The target is guanylate kinase from Nitrospirota.

Target sequence: MINLCHNVGGAVGVTGKKLLFVVSGPSGVGKSTLCRHILKTIPDIRLSVSYTTRKPRSGETDGKEYKFISETEFHTKISEHAFAEYAEVYGRLYGTPWKELEQESGSNTDILLDIDVQGARQVMKTLQKAVTVFILPPSLEVLRTRLVERATDTTDEQERRFQKSQDEMRSYSEYQYTIRNETLEQAIEELQSVIMAERVRTTHIDAAHVFR

Starting minibinder sequence: QVTDEDYDKFNIVFDYIKKEYKKYFKKGIDLTPLELLKLAKKKFPKIMTEKFTNMSYDEWLDAIVNFINDVKLAQ

The two are predicted to dock like this:
Amino acid sequence: MINLCHNVGGAVGVTGKKLLFVVSGPSGVGKSTLCRHILKTIPDIRLSVSYTTRKPRSGETDGKEYKFISETEFHTKISEHAFAEYAEVYGRLYGTPWKELEQESGSNTDILLDIDVQGARQVMKTLQKAVTVFILPPSLEVLRTRLVERATDTTDEQERRFQKSQDEMRSYSEYQYTIRNETLEQAIEELQSVIMAERVRTTHIDAAHVFR
Amino acid sequence: QVTDEDYDKFNIVFDYIKKEYKKYFKKGIDLTPLELLKLAKKKFPKIMTEKFTNMSYDEWLDAIVNFINDVKLAQ
């Protein structure tokens, strides 16, 4: 780094490992906002853009929040082994292509993956050096109030949603870090701390240039 | 399971929800996701049937919670 900055015409080399951060959490925990806010406050990190078969929500743009493709295109990419992970979430397919993780040389930008537990497990198996973070809601009672409508209809459907979310929450023990989202500000600070700490972990440092 | 035609309806209702949240938030009222869905059911009773709401509930919850958090962070 230091010698490259003095001696390299037009290009600046970056020392250190490119890191992959995986963030998961149950429906309605507010995970996407945390991830987007990190991009505003921490340099040299980007959010991975996944493929999905769902249609864009109002305000979304193809290639920005997601790459929106057909089910046929998605299944073609599955058969081509194009995805590092993919999962079905809410009846829609989501996947992270290997190309999204490969990034060109000349940029040492860390990558943030905002993905479901199913996809996170695939990444944990194939990319064992990924840094994994799970976002919990403040309590089961807060989660219940978000998933269970007051006294209106099918308690079986509501209970099924709650039970599924509880099962997803139990996945926290598979992750390296757990952040309880008690306040948005606290959760942001904790996620920032994890990223900054991992950037300085000895196993993530390439210090060869220092010893010349 | 949400179809493509259902997703057009989702976006119509979601635009209304976003507008209502911002309106009340400016007045100091922090509407919850369930309160917003109740307003939507009153405004679009033909779209917001029990079946449609239950079929798309997780998608509603994710979209609304993230929008609310985005509004709060922007102030």

All structures and binding outcomes here are computed predictions, and none has been measured in an assay.

## Variant 1: position 14

The starting design is the first template, meaning the best design so far, on which each variant is built and against which it is judged. The first replacement is Phe14 to Trp, in binder helix 1, where the phenylalanine has no steady target contact. Predicted binding is essentially unchanged, and the template stays. The tryptophan rests on target Ser58 and hydrogen-bonds to its backbone, but contacts shift near the binder's N-terminus, and the losses there may offset the addition.

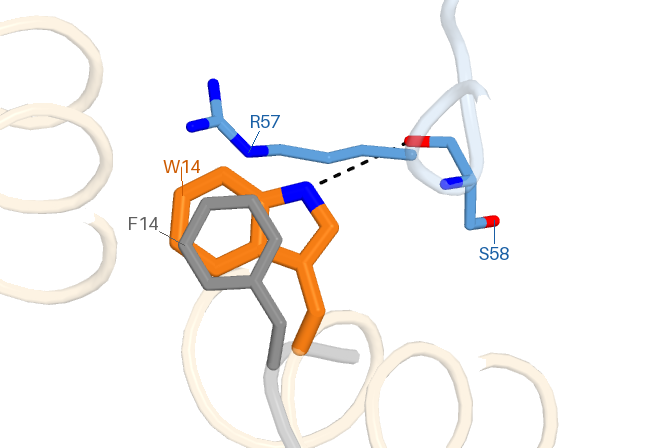
Phe14 to Trp beside Arg57 and Ser58, with the old side chain gray, the new one orange and target residues blue. Dashes in these pictures mark polar contacts in a single prediction; only those that persist from model to model count as bonds in the text.

## Variant 2: position 62

Asp62 of binder helix 3, which lies against target Tyr90, becomes Trp. The result is a large predicted loss. The model cannot place this variant reliably, plausibly because an indole is too bulky for the space between Tyr90 and the target's glycine-rich loop.

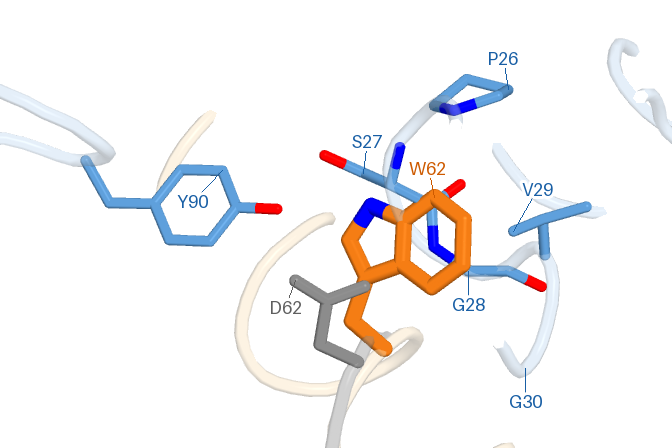
Asp62 to Trp, overlaid on the template's pose, near target Pro26 to Gly30 and Tyr90.

## Variant 3: positions 11 and 54

This variant combines Asn11 to Ser with Asn54 to Glu. Asn11, in helix 1, hydrogen-bonds to the backbone of target Pro56 and Ser58 and leans on Arg57 and Ser58; Asn54, in helix 3, only grazes target Asp153, Glu157 and Arg161. The pair is less likely to bind, by the model, and its pose is uncertain. Serine may be too short for the backbone bonds, or glutamate may be repelled by the nearby acids.

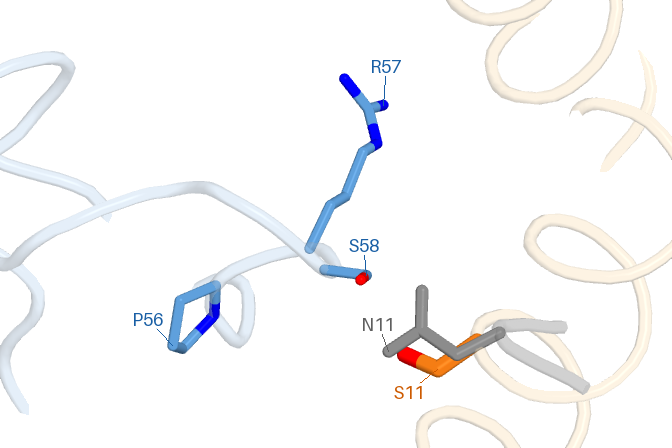
Asn11 to Ser beside target Pro56, Arg57 and Ser58.

## Variant 4: position 4

Asp4 to Glu lengthens a helix 1 side chain that sits against target Lys55. The variant is inferior by the score. No dependable pose emerges, and the contacts do not explain why one extra methylene matters when the charge is preserved.

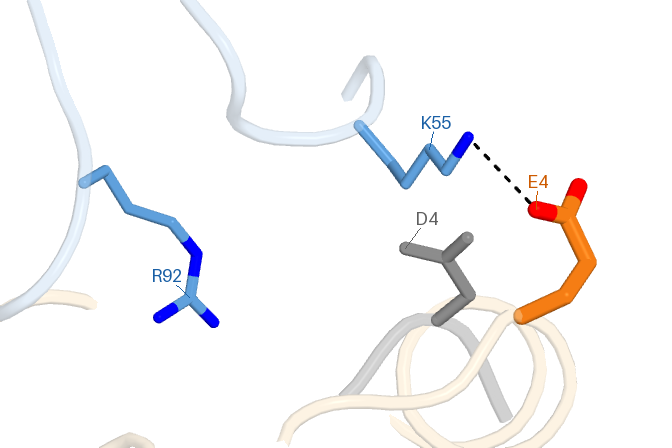
Asp4 to Glu near target Lys55 and Arg92.

## Variant 5: positions 7 and 70

The replacements are Tyr7 to Arg and Asp70 to Glu. Tyr7, in helix 1, hydrogen-bonds to target Arg54 and covers Lys55, Pro56 and Arg57, while Asp70, in helix 3, bonds to target Thr33 and forms a salt bridge with Arg36. Predicted binding falls sharply. The pose is unresolved; an arginine among so many basic residues could be repelled, though the longer acid may also contribute.

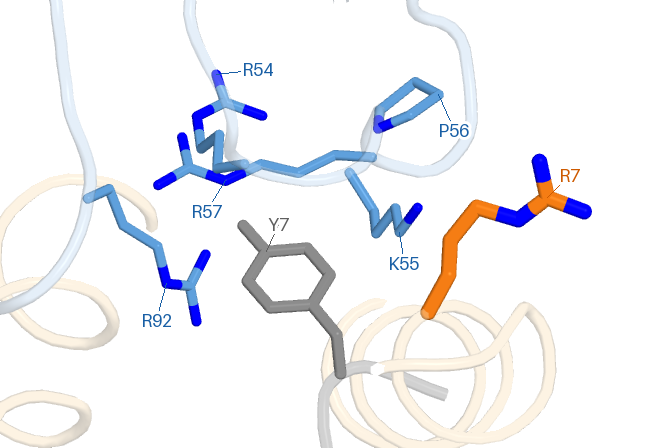
Tyr7 to Arg near target Arg54, Lys55, Pro56, Arg57 and Arg92.

## Variant 6: position 66

Asn66 to Asp alters a helix 3 residue that touches target Gly30 and Ser32 and hydrogen-bonds with Ser32 and Thr33. This is a predicted gain, and the variant becomes the template. Asp66 keeps only bonds to Thr33, and some contacts elsewhere lapse, so charge is a likelier explanation than added contact. This stretch of the target is the P-loop, which normally holds nucleotide phosphates and should therefore suit a carboxylate.

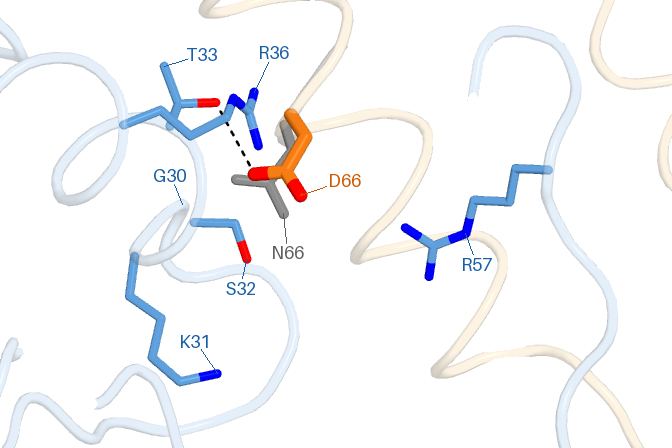
Asn66 to Asp beside target Gly30, Lys31, Ser32, Thr33, Arg36 and Arg57.

## Variant 7: positions 1 and 56

Gln1 to Ser changes the N-terminal residue, which brushes target Gly91, and Ser56 to Met changes a helix 3 residue with no lasting target contact. The variant is superior by the score, and both replacements are carried forward. Neither new residue touches the target steadily, but binder Glu59 now pairs with target Arg54 and Arg57, and binder Phe10 meets Arg57. The effect seems indirect and cannot be assigned to either replacement.

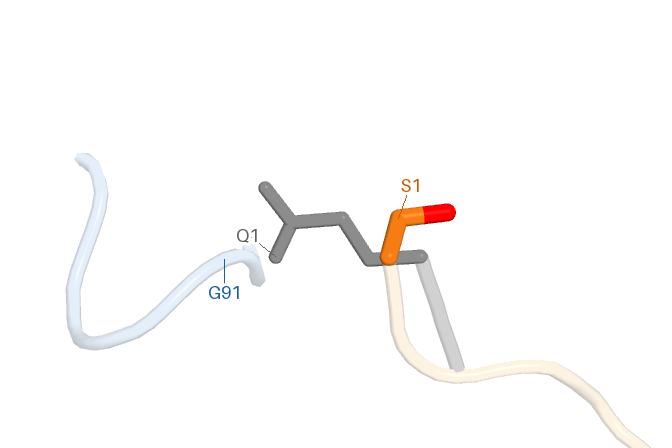
Gln1 to Ser near target Gly91.

## Variant 8: position 11

Asn11 to Met replaces the amide that bonds to the backbone of target Pro56 and Ser58. By the model, the variant is much less likely to bind. It has no reliable pose. Methionine cannot reproduce the amide's hydrogen bonds, and together with the earlier serine variant this suggests that the site needs both polarity and the right reach.

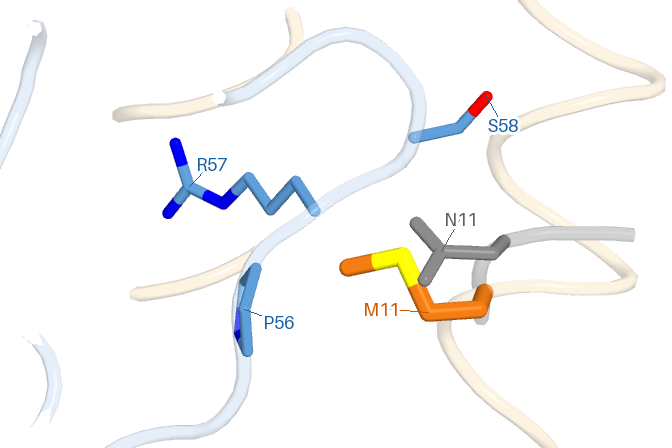
Asn11 to Met beside target Pro56, Arg57 and Ser58.

## Variant 9: position 14

Phe14 to Trp is made on the current template, where the phenylalanine just reaches target Ser58. A predicted gain follows, and Trp14 joins the template. The indole again lies on Ser58 and bonds to its backbone, as a phenyl ring cannot, while binder Lys18 gives up a bond to Ser58. The N-terminal losses of the first attempt do not recur, which may explain why the same replacement now helps.

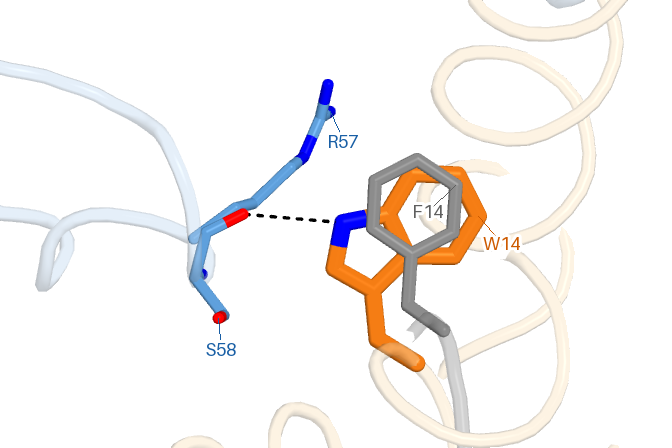
Phe14 to Trp in the later template, beside target Arg57 and Ser58.

## Variant 10: positions 18 and 59

Lys18 to Glu is paired with Glu59 to Gln. Lys18, in helix 1, bonds to the backbone of target Ser58, and Glu59, in helix 3, forms salt bridges with target Arg54 and Arg57. The outcome is a predicted loss. Glu18 hardly reaches Ser58, and Gln59 instead contacts target Tyr90 and bonds to its backbone. Either the missing salt bridges or the missing lysine bond could be responsible.

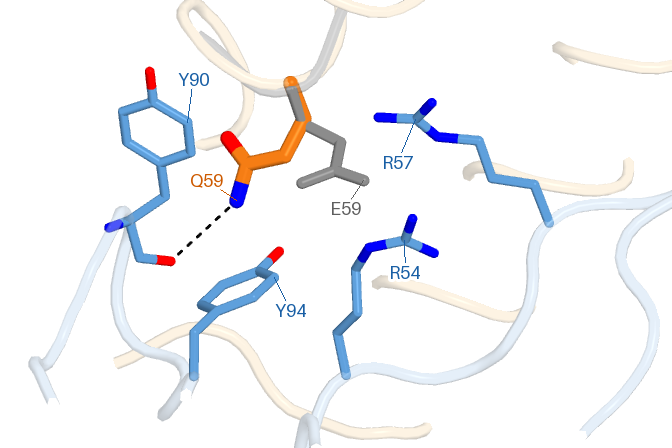
Glu59 to Gln among target Arg54, Arg57, Tyr90 and Tyr94.

## Variant 11: position 43

Lys43 to Glu reverses a charge in helix 2, away from the target. The score is about level, so the template is retained. Glu43 also makes no contact, and extra packing of binder Tyr7 on target Pro56 and Arg57 brings no evident benefit.

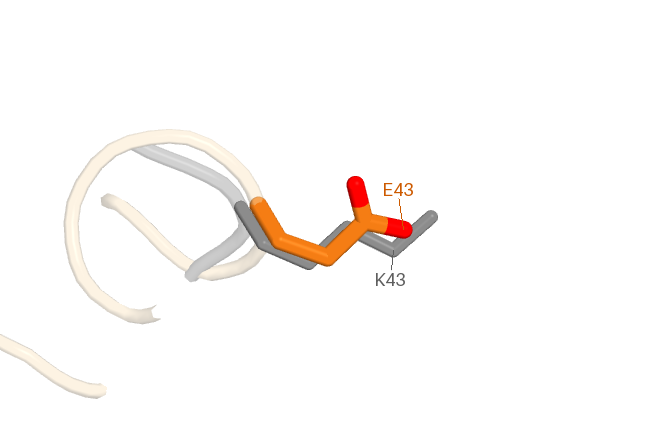
Lys43 to Glu, with no target residue close enough to draw.

## Variant 12: position 20

Glu20, a helix 1 residue without a steady target partner, becomes Ile. The model finds binding about as likely as before, and the replacement is not kept. Ile20 likewise stays off the interface, which probably explains the indifference, although binder Asp58 acquires a salt bridge with target Arg161.

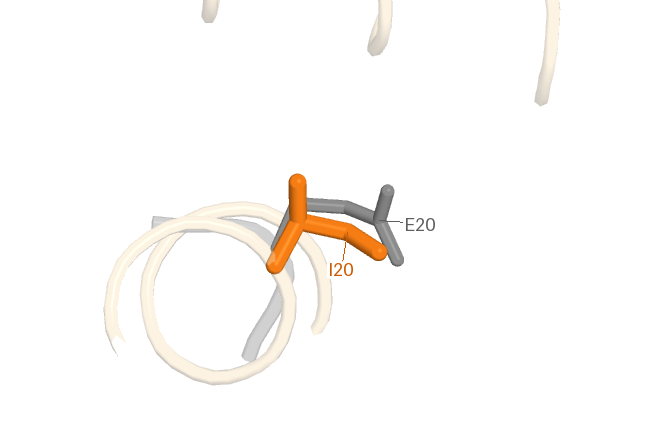
Glu20 to Ile, with no target residue within drawing range.

## Variant 13: positions 15 and 57

Asp15 to Ala accompanies Tyr57 to Gln. Asp15, in helix 1, hydrogen-bonds to target Ser58; Tyr57, in helix 3, bonds to the backbone of target Arg146 and lies against Arg146, Leu147 and Arg161. The variant proves inferior by the score. Ala15 makes no contact and Gln57 retains only Arg161. Both of the binder's contacting helices thus lose a hydrogen bond, and helix 3 loses aromatic packing, any of which may matter.

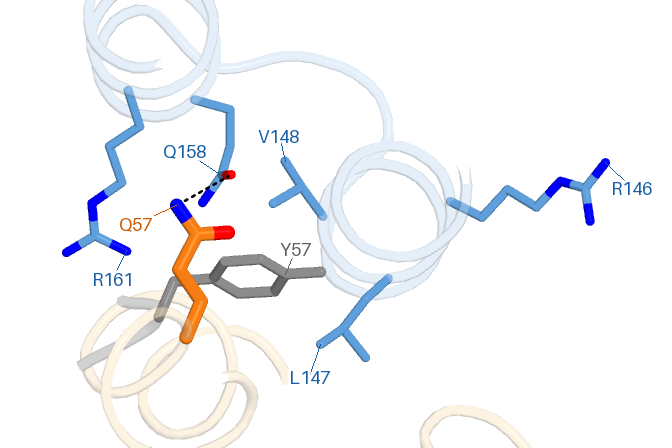
Tyr57 to Gln near target Arg146, Leu147, Val148, Gln158 and Arg161.

## Variant 14: positions 50 and 59

Two helix 3 acids change, Glu50 to Asn and Glu59 to Leu. Glu50 sits near the like charge of target Asp153, and Glu59 pairs with target Arg54 and Arg57. The model rates the variant less likely to bind. Asn50 ends the close approach of like charges, but Leu59 merely rests on Arg57. Both variants that neutralize position 59 fare worse, which suggests that its charge matters, though neither tests it alone.

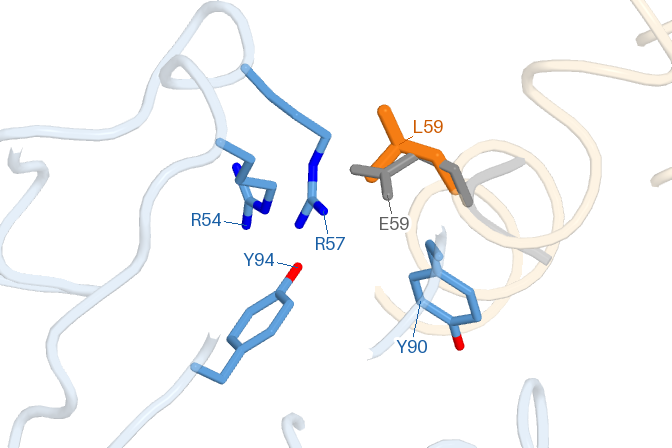
Glu59 to Leu among target Arg54, Arg57, Tyr90 and Tyr94.

## Variant 15: positions 54 and 58

Asn54 to Tyr and Asp58 to Trp put two aromatics into helix 3. Asn54 now bonds to target Asp153 and Arg161 and touches Glu157; Asp58 bonds to target Ser27, touches Tyr90 and pairs with Lys164. Together they give a predicted loss. Tyr54 lies on Glu157 and Arg161, and Trp58 spreads over Ser27, Tyr90, Arg161 and Ser165, bonding to Tyr90. Broader packing apparently does not compensate for the polar interactions given up.

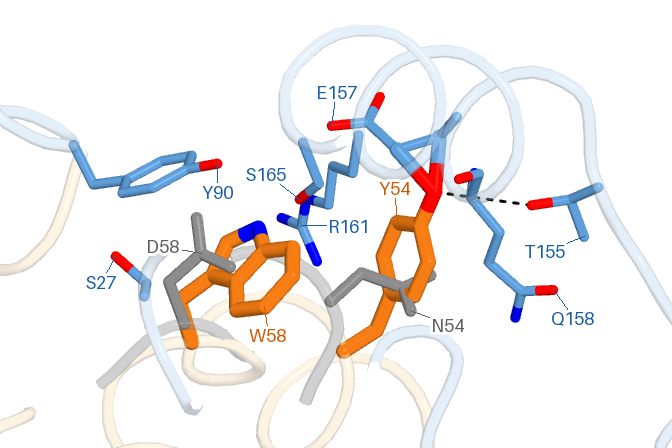
Asp58 to Trp and Asn54 to Tyr near target Ser27, Tyr90, Glu157, Arg161 and Ser165.

## Variant 16: position 34

Leu34 to Tyr enlarges a helix 2 residue that touches target Glu149. There is no appreciable predicted change, and the template stands. Tyr34 lies against target Val148 and makes a backbone-to-backbone bond with Arg146, seemingly trading one peripheral contact for others of similar worth.

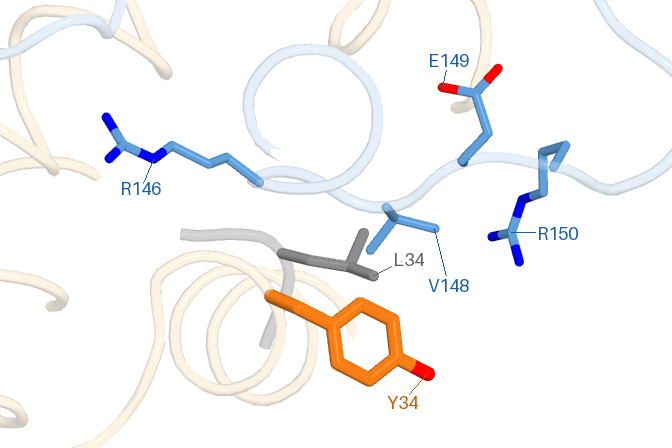
Leu34 to Tyr near target Arg146, Val148, Glu149 and Arg150.

## Variant 17: positions 43 and 60

Lys43 to Glu is combined with Trp60 to Tyr in helix 3; neither original residue contacts the target steadily. The variant is more likely to bind, by the model, and becomes the template. Both new residues remain off the interface, while binder Ser1 gains a bond to the backbone of target Gly91. Since Glu43 alone was neutral, Tyr60 or the combination is the probable cause, but the contacts offer no clear mechanism.

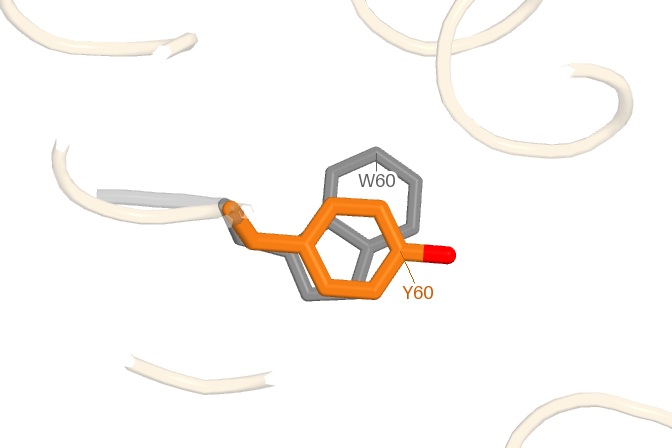
Trp60 to Tyr, with no target residue near enough to show.

## Variant 18: positions 58 and 61

Asp58 to Leu and Leu61 to Phe both lie in helix 3. Asp58 bonds to target Ser27 and touches Tyr90, and Leu61 rests on target Gly28. By the score, the variant is inferior. Phe61 reaches further, to target Arg146 and Leu147, and Leu58 keeps Tyr90 and adds a backbone bond to Arg161. However, the Ser27 bond disappears, as do the N-terminal bonds to target Gly91 and Arg92, perhaps because the added bulk shifts the binder.

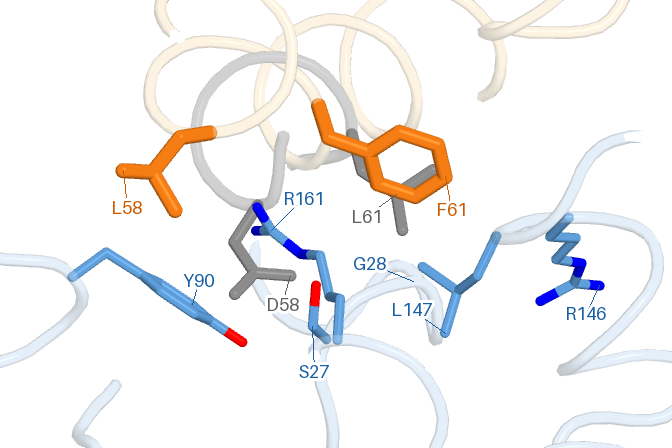
Leu61 to Phe and Asp58 to Leu near target Ser27, Gly28, Tyr90, Arg146, Leu147 and Arg161.

## The final design and the target's preferences

Variant 17 is the best design overall, with a confidently modelled interface and a large predicted gain over the start. It carries Gln1 to Ser, Phe14 to Trp, Lys43 to Glu, Ser56 to Met, Trp60 to Tyr and Asn66 to Asp.

Final sequence: SVTDEDYDKFNIVWDYIKKEYKKYFKKGIDLTPLELLKLAKKEFPKIMTEKFTNMMYDEYLDAIVDFINDVKLAQ

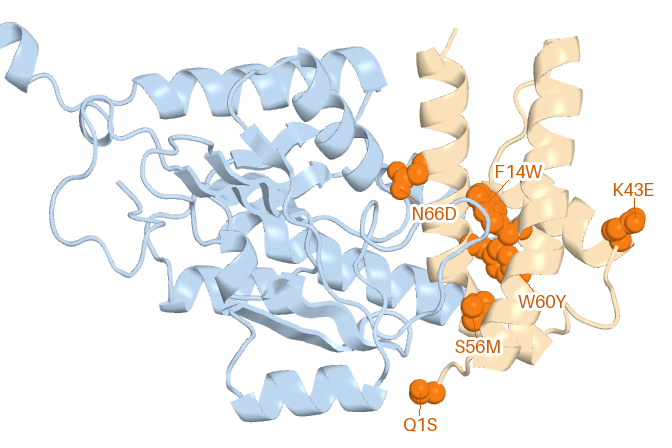
The final complex, with the target pale blue, the binder pale orange and the side chains that differ from the start as orange spheres.

The predictions favor a largely polar interface carried by binder helices 1 and 3. Along the target loop from Arg54 to Ser58, helix 1 does best with an amide at position 11, an indole at 14 and the short acid at 4. Helix 3 does best with aspartate at 66, facing target Ser32 and Thr33, and with the small Asp62 beside target Gly28 and Tyr90.

Evidence from paired replacements is less direct, but supports keeping binder Tyr7 and Tyr57 against the target's basic side chains, Glu59 opposite target Arg54 and Arg57, Asp58 at target Ser27, and Asp70 at target Arg36. The model disfavors bulk at position 62, a nonpolar residue at 11 and, more tentatively, positive charge at 7. Exchanging hydrogen bonds and salt bridges for wider hydrophobic contact is generally not favored on this surface.